# An antibody Fv against a cytochrome c oxidase subunit

The starting design is an antibody Fv that sits across a short loop and the neighboring helices of its target, a cytochrome c oxidase subunit from Amniota.

Target sequence: MQSVSAAILDTKKRKVPFTAPFDPRFPFTNQTRNCYQNYIDYYRCLKIMKTKGKDMQKCEWYHKVFKSLCPSSWVNQWDEQRKLGTFPGKI

Starting design: VH: QVQLVQSGAEVKKPGASVKVSCKAFGYTFTRSFIHWVRQAPGQGLEWVGWIRPKKGKTNYAQKFQGRVTMTRDTSISTAYMELSRLRSDDTAVYYCARDSEVDFGFDIWGQGTMVTVSS VL: DIQMTQSPSSVSASVGDRVTIACRASESIWELLNWYQQRPGKAPQLLIYAADSLESGVPSRFSGSGSGTDFTLTINSLQPEDFATYYCQQLYSTALTFGGGTKLEIK

The predicted pose of the binder on its target:
């Protein structure tokens, strides 16, 4: 199976829509949990990279996955919760 | 309440150095990065670099590598930017700004320090 | 370095108008883009972060949109206090960069 990084590069090179590959952490179509975990991992990654003074490029996988899997209404709700300080996830 | 207060205007000759201070009030100084941004008269904003007050780590725009030094004194919640070997095109207002932990925006800015370099 | 290109460089508009300012990044920066307002003689102030989120206290007539490389700032129903220069800023790379600015003049 293609690695995560290779899958991202492949979609960019051929200009095809990105589709998240199988993730063994979520083996039974539990895409809500897969979506949510990647949303959290993205924002944790941003915080870590900022603290280390590094480019955000390492966070690319999480960004691509949650954008692909999460309904926009969920992301909008979570974005608002983070802005207001009421987001339940640990970031 | 939360604010950054900068040192006063400076007039310098070419070849000299200038050190601008930025004192933080009303928040935990070590939790946010301090950025330095300059603006030449009538021109846009130019990022100079940042310092992380907690550990003193710095990151400078390539244009300023070798001429800028950013330091801090956590005991008085103050950041410093020193620019050496000044030239006339270093004439600008120099701002300090903190970034927000949540959104990384520069949400608090100092009032600016005019540095004039003239013979 | 990621180049940030703003257009137009200046715009003249009347109170009540809708004004749209564009910002383009030389490579994808996702939604990691901020907008600042700078009134004459003042320090910049954060308006919008994460491309589309209003900073606390910013009037709702301001809105941001875009992702990737193309971004816009929109001011609905322009007010006299909106006379200022507007800057976009990317924070994707370690070498932070600002756009060249858009000066908004009120007729």
């Amino acid at each position: 199976m293609q690695s995560v990084s290779a899958a991202i590069l492949d979609t960019k090179k051929r200009k095809v829509p990105f589709t998240a590959p199988f993730d063994p952490r979520f083996p039974f179509t539990n895409q809500t949990r897969n979506c949510y975990q990647n949303y959290i991992d993205y924002y944790r990654c941003l915080k870590i990279m900022k603290t280390k003074g590094k480019d955000m490029q390492k966070c690319e996988w999480y960004h691509k996955v949650f954008k692909s899997l999460c309904p926009s209404s969920w992301v909008n709700q979570w974005d608002e919760q983070r802005k207001l300080g009421t987001f339940p996830g640990k970031i | 309440q939360v604010q950054l207060v900068q040192s006063g205007a400076e007039v310098k000759k070419p070849g000299a150095s200038v050190k601008v201070s930025c004192k933080a009030f009303g928040y935990t100084f070590t939790r946010s990065f301090i950025h330095w941004v300059r603006q030449a008269p009538g021109q846009g904003l130019e990022w100079v670099g940042w310092i992380r007050p907690k550990k003193g780590k710095t990151n400078y725009a390539q244009k300023f590598q070798g001429r800028v030094t950013m330091t801090r004194d956590t005991s008085i919640s103050t950041a410093y930017m020193e620019l050496s070997r000044l030239r006339s095109d270093d004439t600008a207002v120099y701002y300090c700004a903190r970034d927000s932990e949540v959104d990384f925006g520069f949400d608090i800015w100092g009032q600016g320090t005019m540095v004039t370099v003239s013979s | 370095d990621i180049q940030m290109t703003q257009s137009p460089s200046s715009v003249s508009a009347s109170v009540g108008d809708r004004v749209t300012i564009a910002c383009r990044a030389s490579e994808s920066i996702w939604e990691l883009l901020n907008w600042y307002q700078q009134r004459p003689g003042k320090a910049p102030q954060l308006l919008i972060y994460a491309a589309d989120s209003l900073e606390s206290g910013v009037p709702s007539r301001f809105s941001g949109s875009g992702s990737g490389t193309d971004f816009t700032l929109t001011i609905n129903s322009l007010q006299p206090e909106d006379f200022a220069t507007y800057y976009c800023q990317q924070l994707y790379s370690t070498a932070l960069t600002f756009g060249g600015g858009t000066k908004l003049e009120i007729k």

Residues are numbered sequentially along each chain, without an antibody numbering scheme. Binder residues carry VH or VL, and all others belong to the target.

VH covers the end of one helix: VH Asp99 forms a salt bridge with Lys50, VH Phe33 lies against Lys50 and Thr51, and VH Phe104 against Leu46 and Lys50. VL Tyr92 and VL Thr94 follow the loop from Gly53 to Met56. VL Trp30 spreads over Tyr42, Met56, Cys59, Glu60 and His63, while VL Tyr49 reaches Lys83.

Every structure and every change in binding described here is a computational prediction, and none has been checked by experiment. Each variant is compared with the parent sequence, meaning the best design so far.

## VL positions 30 and 92 around Met56

The first variant changes VH lysine 57 to tryptophan and VL tryptophan 30 to tyrosine. It is predicted to weaken binding. In the parent, VH Lys57 hydrogen-bonds to the backbone of Lys52, and VL Trp30 covers a broad patch. The variant cannot be placed reliably on the target, so its contacts are unknown and neither mutation can be singled out.

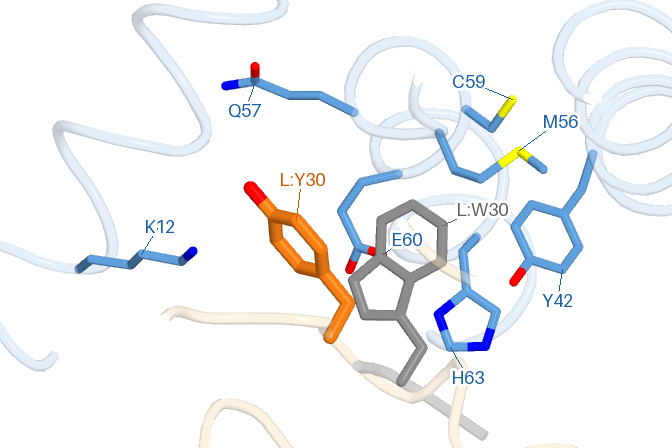
VL tryptophan 30 to tyrosine near target Tyr42, Met56, Glu60 and His63, with the old side chain in gray, the new one in orange and target residues in blue. Each close-up shows one of several predicted models, with close polar atoms joined by dashes; the text counts only contacts that most of the models share.

Next, VH serine 100 to proline is paired with VL tyrosine 92 to tryptophan. The calculation strongly disfavors the pair. VH Ser100 only grazes Lys50 in the parent, whereas VL Tyr92 rests on Met56 and Gln57 and shares a backbone hydrogen bond with Met56. Again no trustworthy pose emerges. Proline may distort CDR-H3, or tryptophan may crowd the target loop.

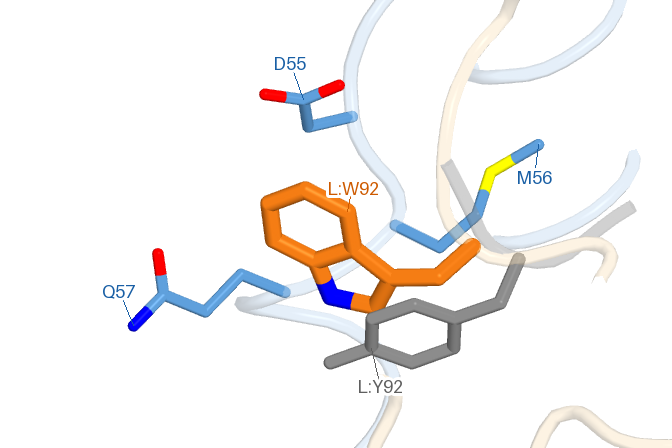
VL tyrosine 92 to tryptophan, beside target Asp55, Met56 and Gln57.

Changing VL tryptophan 30 to isoleucine and VL tyrosine 92 to leucine is predicted to strengthen binding, and this variant becomes the parent sequence. VL Ile30 retains only Glu60 and His63 from the old patch. VL Leu92 stops packing against Met56 but keeps the backbone hydrogen bond, which needs no particular side chain, and the Gln57 contact. Meanwhile VH Phe104 reaches Met56, and VL Glu31 settles against His63. The smaller residues may let their neighbors fit better, although either mutation could be masking a cost of the other.

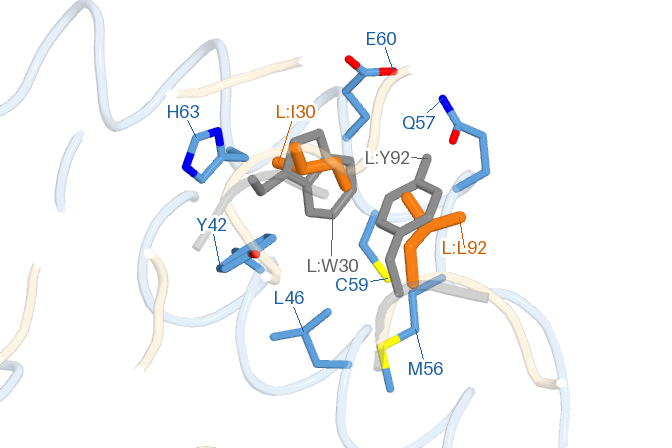
VL tryptophan 30 to isoleucine and VL tyrosine 92 to leucine, with target Met56, Gln57, Glu60 and His63.

## The helices bearing Lys50 and His63

One variant combines VH lysine 57 to glutamine, VH phenylalanine 104 to tryptophan, VL glutamate 31 to isoleucine and VL glutamate 55 to aspartate. It is expected to be a much weaker binder. VH Trp104 adds Lys47 to its contacts, and VL Ile31 still lies against His63. However, VH Gln57 lacks the hydrogen bond to Lys52, and the shorter VL Asp55 loses a faint contact with Lys83. The extra aromatic surface may not repay the loss of polar interactions.

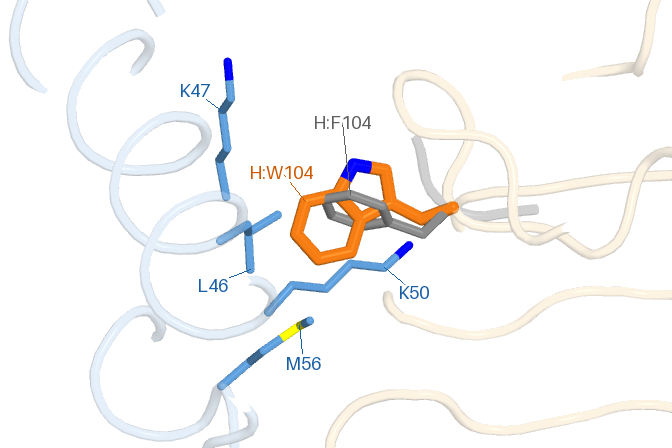
VH phenylalanine 104 to tryptophan, among target Leu46, Lys47, Lys50 and Met56.

Another takes VH phenylalanine 33 to tryptophan, VL isoleucine 30 to histidine, VL glutamate 31 to threonine and VL glutamate 55 to methionine. The modelled interaction gets far weaker. VH Trp33 stays on Lys50, VL His30 keeps Glu60 but leaves His63, VL Thr31 hydrogen-bonds to His63, and VL Met55 still brushes Lys83. These modest shifts do not explain so large a drop, though removing acidic groups near a lysine-rich surface could contribute.

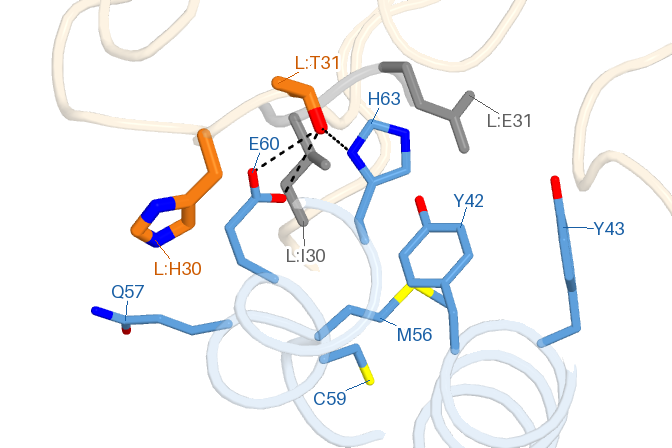
VL isoleucine 30 to histidine and VL glutamate 31 to threonine, facing target Tyr42, Glu60 and His63.

VH phenylalanine 33 to tyrosine then accompanies VL glutamate 31 to proline, VL serine 53 to lysine and VL glutamate 55 to tyrosine. By the model, this variant is less likely to bind. VH Tyr33 gains hydrogen bonds to Thr51, VL Lys53 forms a salt bridge with Asp79, and VL Pro31 remains against His63. Yet VL Tyr55 has no stable partner, VH Lys57 and VL Thr94 lose their hydrogen bonds to Lys52 and Asp55, and VL Leu32 leaves Met56. A looser fit around the target loop may outweigh the local gains.

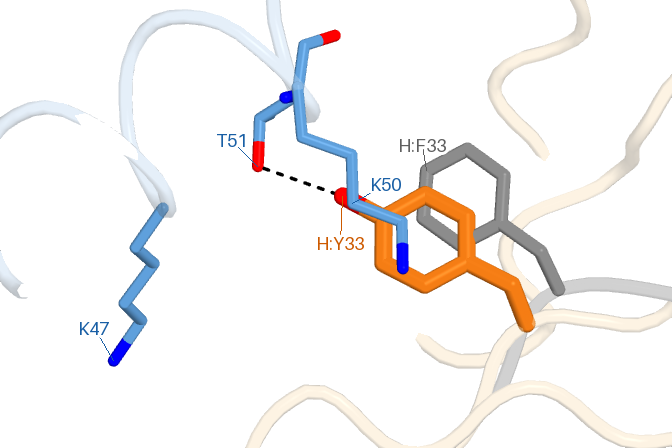
VH phenylalanine 33 to tyrosine, next to target Lys47, Lys50 and Thr51.

## The target loop and its flanks

VL serine 93 to phenylalanine, made alone, is strongly disfavored by the calculation. The serine scarcely reaches Asp55, while the phenylalanine presses against Asp55 and Gln57. A plausible reading is that the ring screens these polar side chains from water without offering hydrogen bonds in return. More contact need not mean better chemistry.

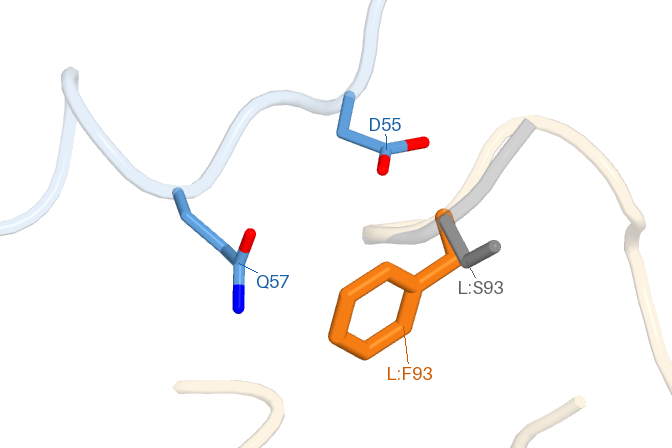
VL serine 93 to phenylalanine, beside target Asp55 and Gln57.

With VL glutamate 31 to arginine and VL tyrosine 49 to isoleucine, predicted binding weakens sharply. VL Arg31 adds a hydrogen bond to His63, but VL Ile49 only skims Lys83, where the tyrosine lay against it. Although VH gains contacts with Thr51 and a salt bridge to Lys47, VH Phe104 loses Met56, VL Ile30 loses His63 and VL Leu32 loses Leu46. The charge reversal, the missing ring or both may unsettle this packing.

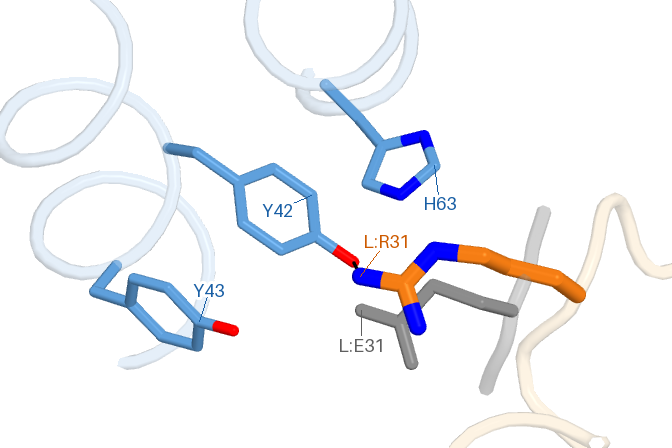
VL glutamate 31 to arginine, near target Tyr42, Tyr43 and His63.

The next variant carries VH phenylalanine 104 to arginine, VL isoleucine 30 to threonine, VL leucine 32 to tryptophan and VL leucine 92 to histidine. The model finds it far less likely to bind. There is no dependable pose to inspect. In the parent, VH Phe104 and VL Leu32 both cover Leu46 and Met56, so added charge and bulk may suit that hydrophobic surface poorly.

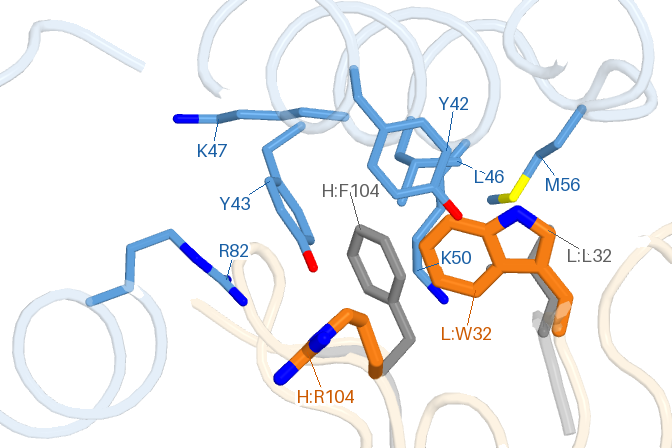
VH phenylalanine 104 to arginine and VL leucine 32 to tryptophan, laid onto the parent's pose near target Leu46, Lys50 and Met56.

VL isoleucine 30 to leucine with VL leucine 92 to tyrosine leaves predicted binding about the same, and the parent is kept. VL Leu30 adds Tyr42, and VL Tyr92 again packs against Met56. In exchange, VH Phe104 loses Met56 and VL Thr94 loses its backbone hydrogen bond to Asp55. The gains and losses appear to cancel.

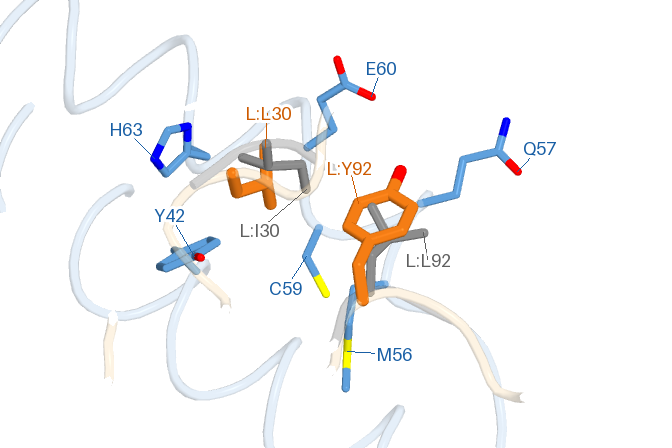
VL leucine 92 to tyrosine and VL isoleucine 30 to leucine, with target Tyr42, Met56, Gln57 and His63.

## The helix bearing Asp79 and Lys83

The framework mutation VL tyrosine 49 to aspartate is predicted to weaken binding. It trades packing against Lys83 for a salt bridge with the same residue, and VH Ser100 gains a backbone hydrogen bond to Lys50. Lysine has a long hydrocarbon stem as well as a charged tip, and a ring against that stem may be worth more here than a charge pair.

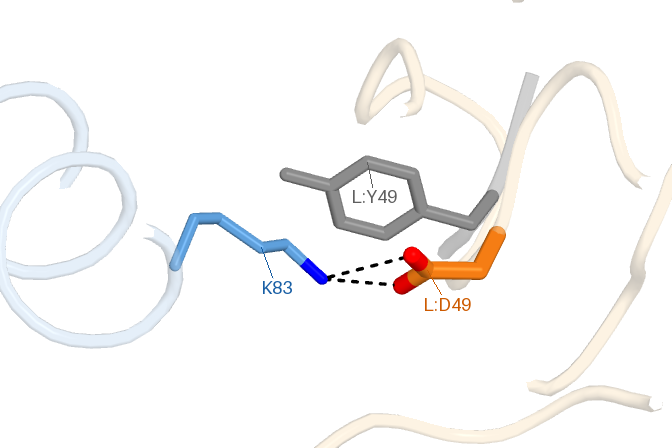
VL tyrosine 49 to aspartate, opposite target Lys83.

VL serine 53 to lysine, now on its own, is favored by the calculation and joins the parent sequence. Where serine hardly reaches Asp79, the longer lysine lies against it and forms a salt bridge. It probably helps because it adds a complementary charge while giving up little. Its earlier appearance in a disfavored combination shows how companions can hide a useful mutation.

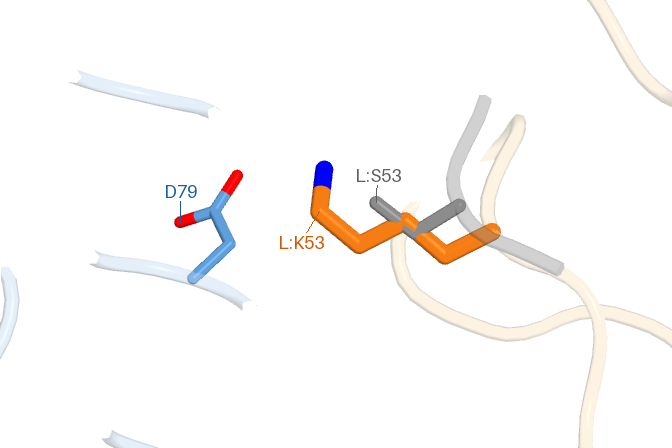
VL serine 53 to lysine, opposite target Asp79.

## CDR-L1 and CDR-L3

A further variant combines VL isoleucine 30 to tryptophan, VL serine 56 to methionine, VL serine 93 to glycine and VL threonine 94 to serine. It is expected to be a stronger binder, and all four mutations carry forward. VL Trp30 extends beyond Glu60 and His63 to Tyr42, Met56, Gln57 and Cys59. VL Met56 makes no lasting contact, VL Gly93 still only brushes Asp55, and VL Ser94 keeps just Lys54.

Elsewhere, CDR-H2 gains packing against Thr51 and Gly53, while VH Asp103 loses a salt bridge to Arg82, VH Phe104 leaves Met56 and VL Glu31 loses a hydrogen bond to Tyr42. The restored tryptophan is a plausible contributor, but this variant does not isolate it.

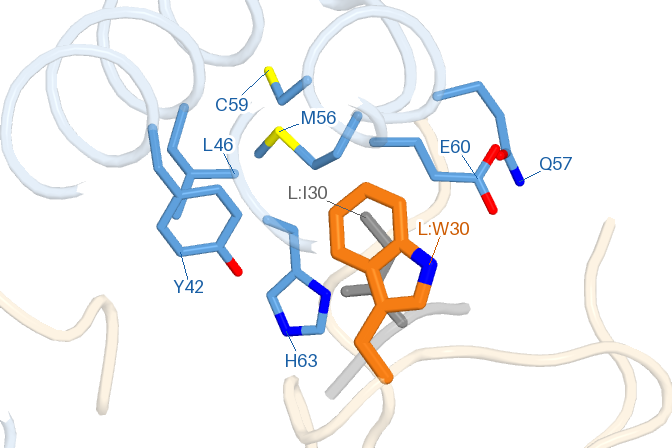
VL isoleucine 30 to tryptophan, among target Tyr42, Met56, Gln57, Cys59, Glu60 and His63.

From this parent, VL tryptophan 30 to tyrosine makes the modelled interaction much weaker. Tyrosine retains only Gln57 and Glu60. VL Leu32 also leaves Leu46, and VL Lys53 no longer packs against Asp79, while VH picks up some new contacts. Since nothing else is mutated, the cost belongs to this substitution. Tryptophan's fused rings seem to span the patch in a way that tyrosine's single ring cannot.

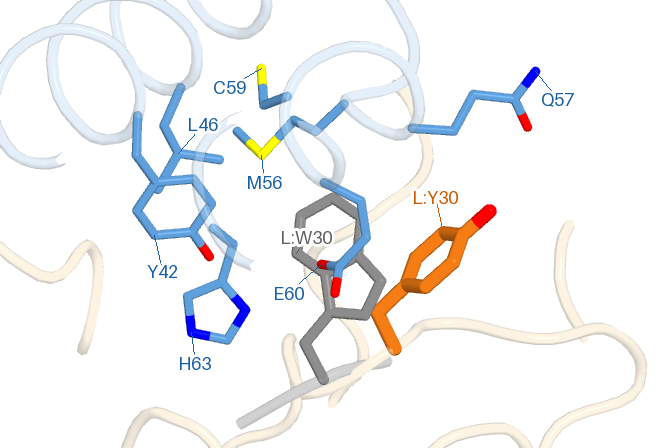
VL tryptophan 30 to tyrosine, with target Tyr42, Met56, Gln57, Glu60 and His63.

VL leucine 96 to tyrosine makes no clear difference to predicted binding and is not adopted. The leucine has no consistent target contact, and the tyrosine merely grazes Lys50 and Met56, probably too lightly to matter.

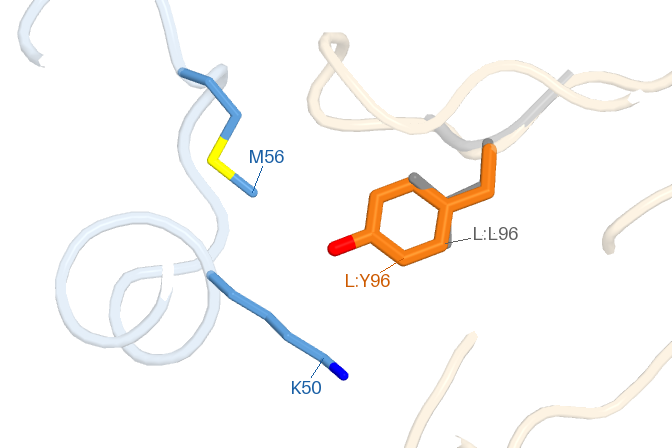
VL leucine 96 to tyrosine, near target Lys50 and Met56.

## The whole interface

The best design of the series differs from the start by VL Lys53, VL Met56, VL Leu92, VL Gly93 and VL Ser94. It is predicted to be a far stronger binder than the start, and its interface is modelled with confidence.

Final design: VH: QVQLVQSGAEVKKPGASVKVSCKAFGYTFTRSFIHWVRQAPGQGLEWVGWIRPKKGKTNYAQKFQGRVTMTRDTSISTAYMELSRLRSDDTAVYYCARDSEVDFGFDIWGQGTMVTVSS VL: DIQMTQSPSSVSASVGDRVTIACRASESIWELLNWYQQRPGKAPQLLIYAADKLEMGVPSRFSGSGSGTDFTLTINSLQPEDFATYYCQQLLGSALTFGGGTKLEIK

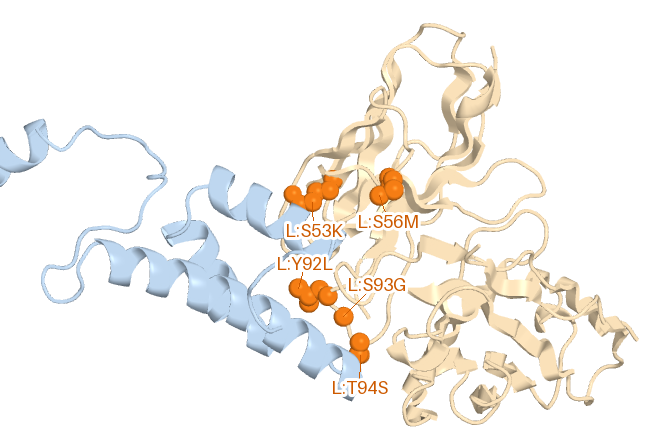
The final complex, with the target in pale blue, the binder in pale orange and side chains that differ from the start as orange spheres.

The predictions favor a binder that joins broad hydrophobic packing to well-placed charges. Single mutations give the clearest evidence: tryptophan over tyrosine at VL 30 for the patch between Tyr42 and His63, tyrosine over aspartate at VL 49 against Lys83, and lysine over serine at VL 53 opposite Asp79. VL 93 appears best kept small.

Other preferences rest on modelled contacts and combined mutations, so they are less certain. Hydrophobic VH Phe104 and VL Leu32 cover Leu46, and VL Leu92 holds Met56 through packing and a backbone hydrogen bond. VH Phe33 and CDR-H2 line the stretch from Lys50 to Gly53. Acidic residues meet the target's lysines: VH Asp99 pairs with Lys50, VL Glu31 with Lys67, and VH Asp103 and VL Glu55 with Lys83.

The calculation disfavors a phenyl ring at VL 93, every tested combination that replaces VL Glu31, and the combination that brings charge and bulk to Leu46 and Met56. On this target, a new contact is a poor guide to predicted binding unless it is weighed against whatever it displaces.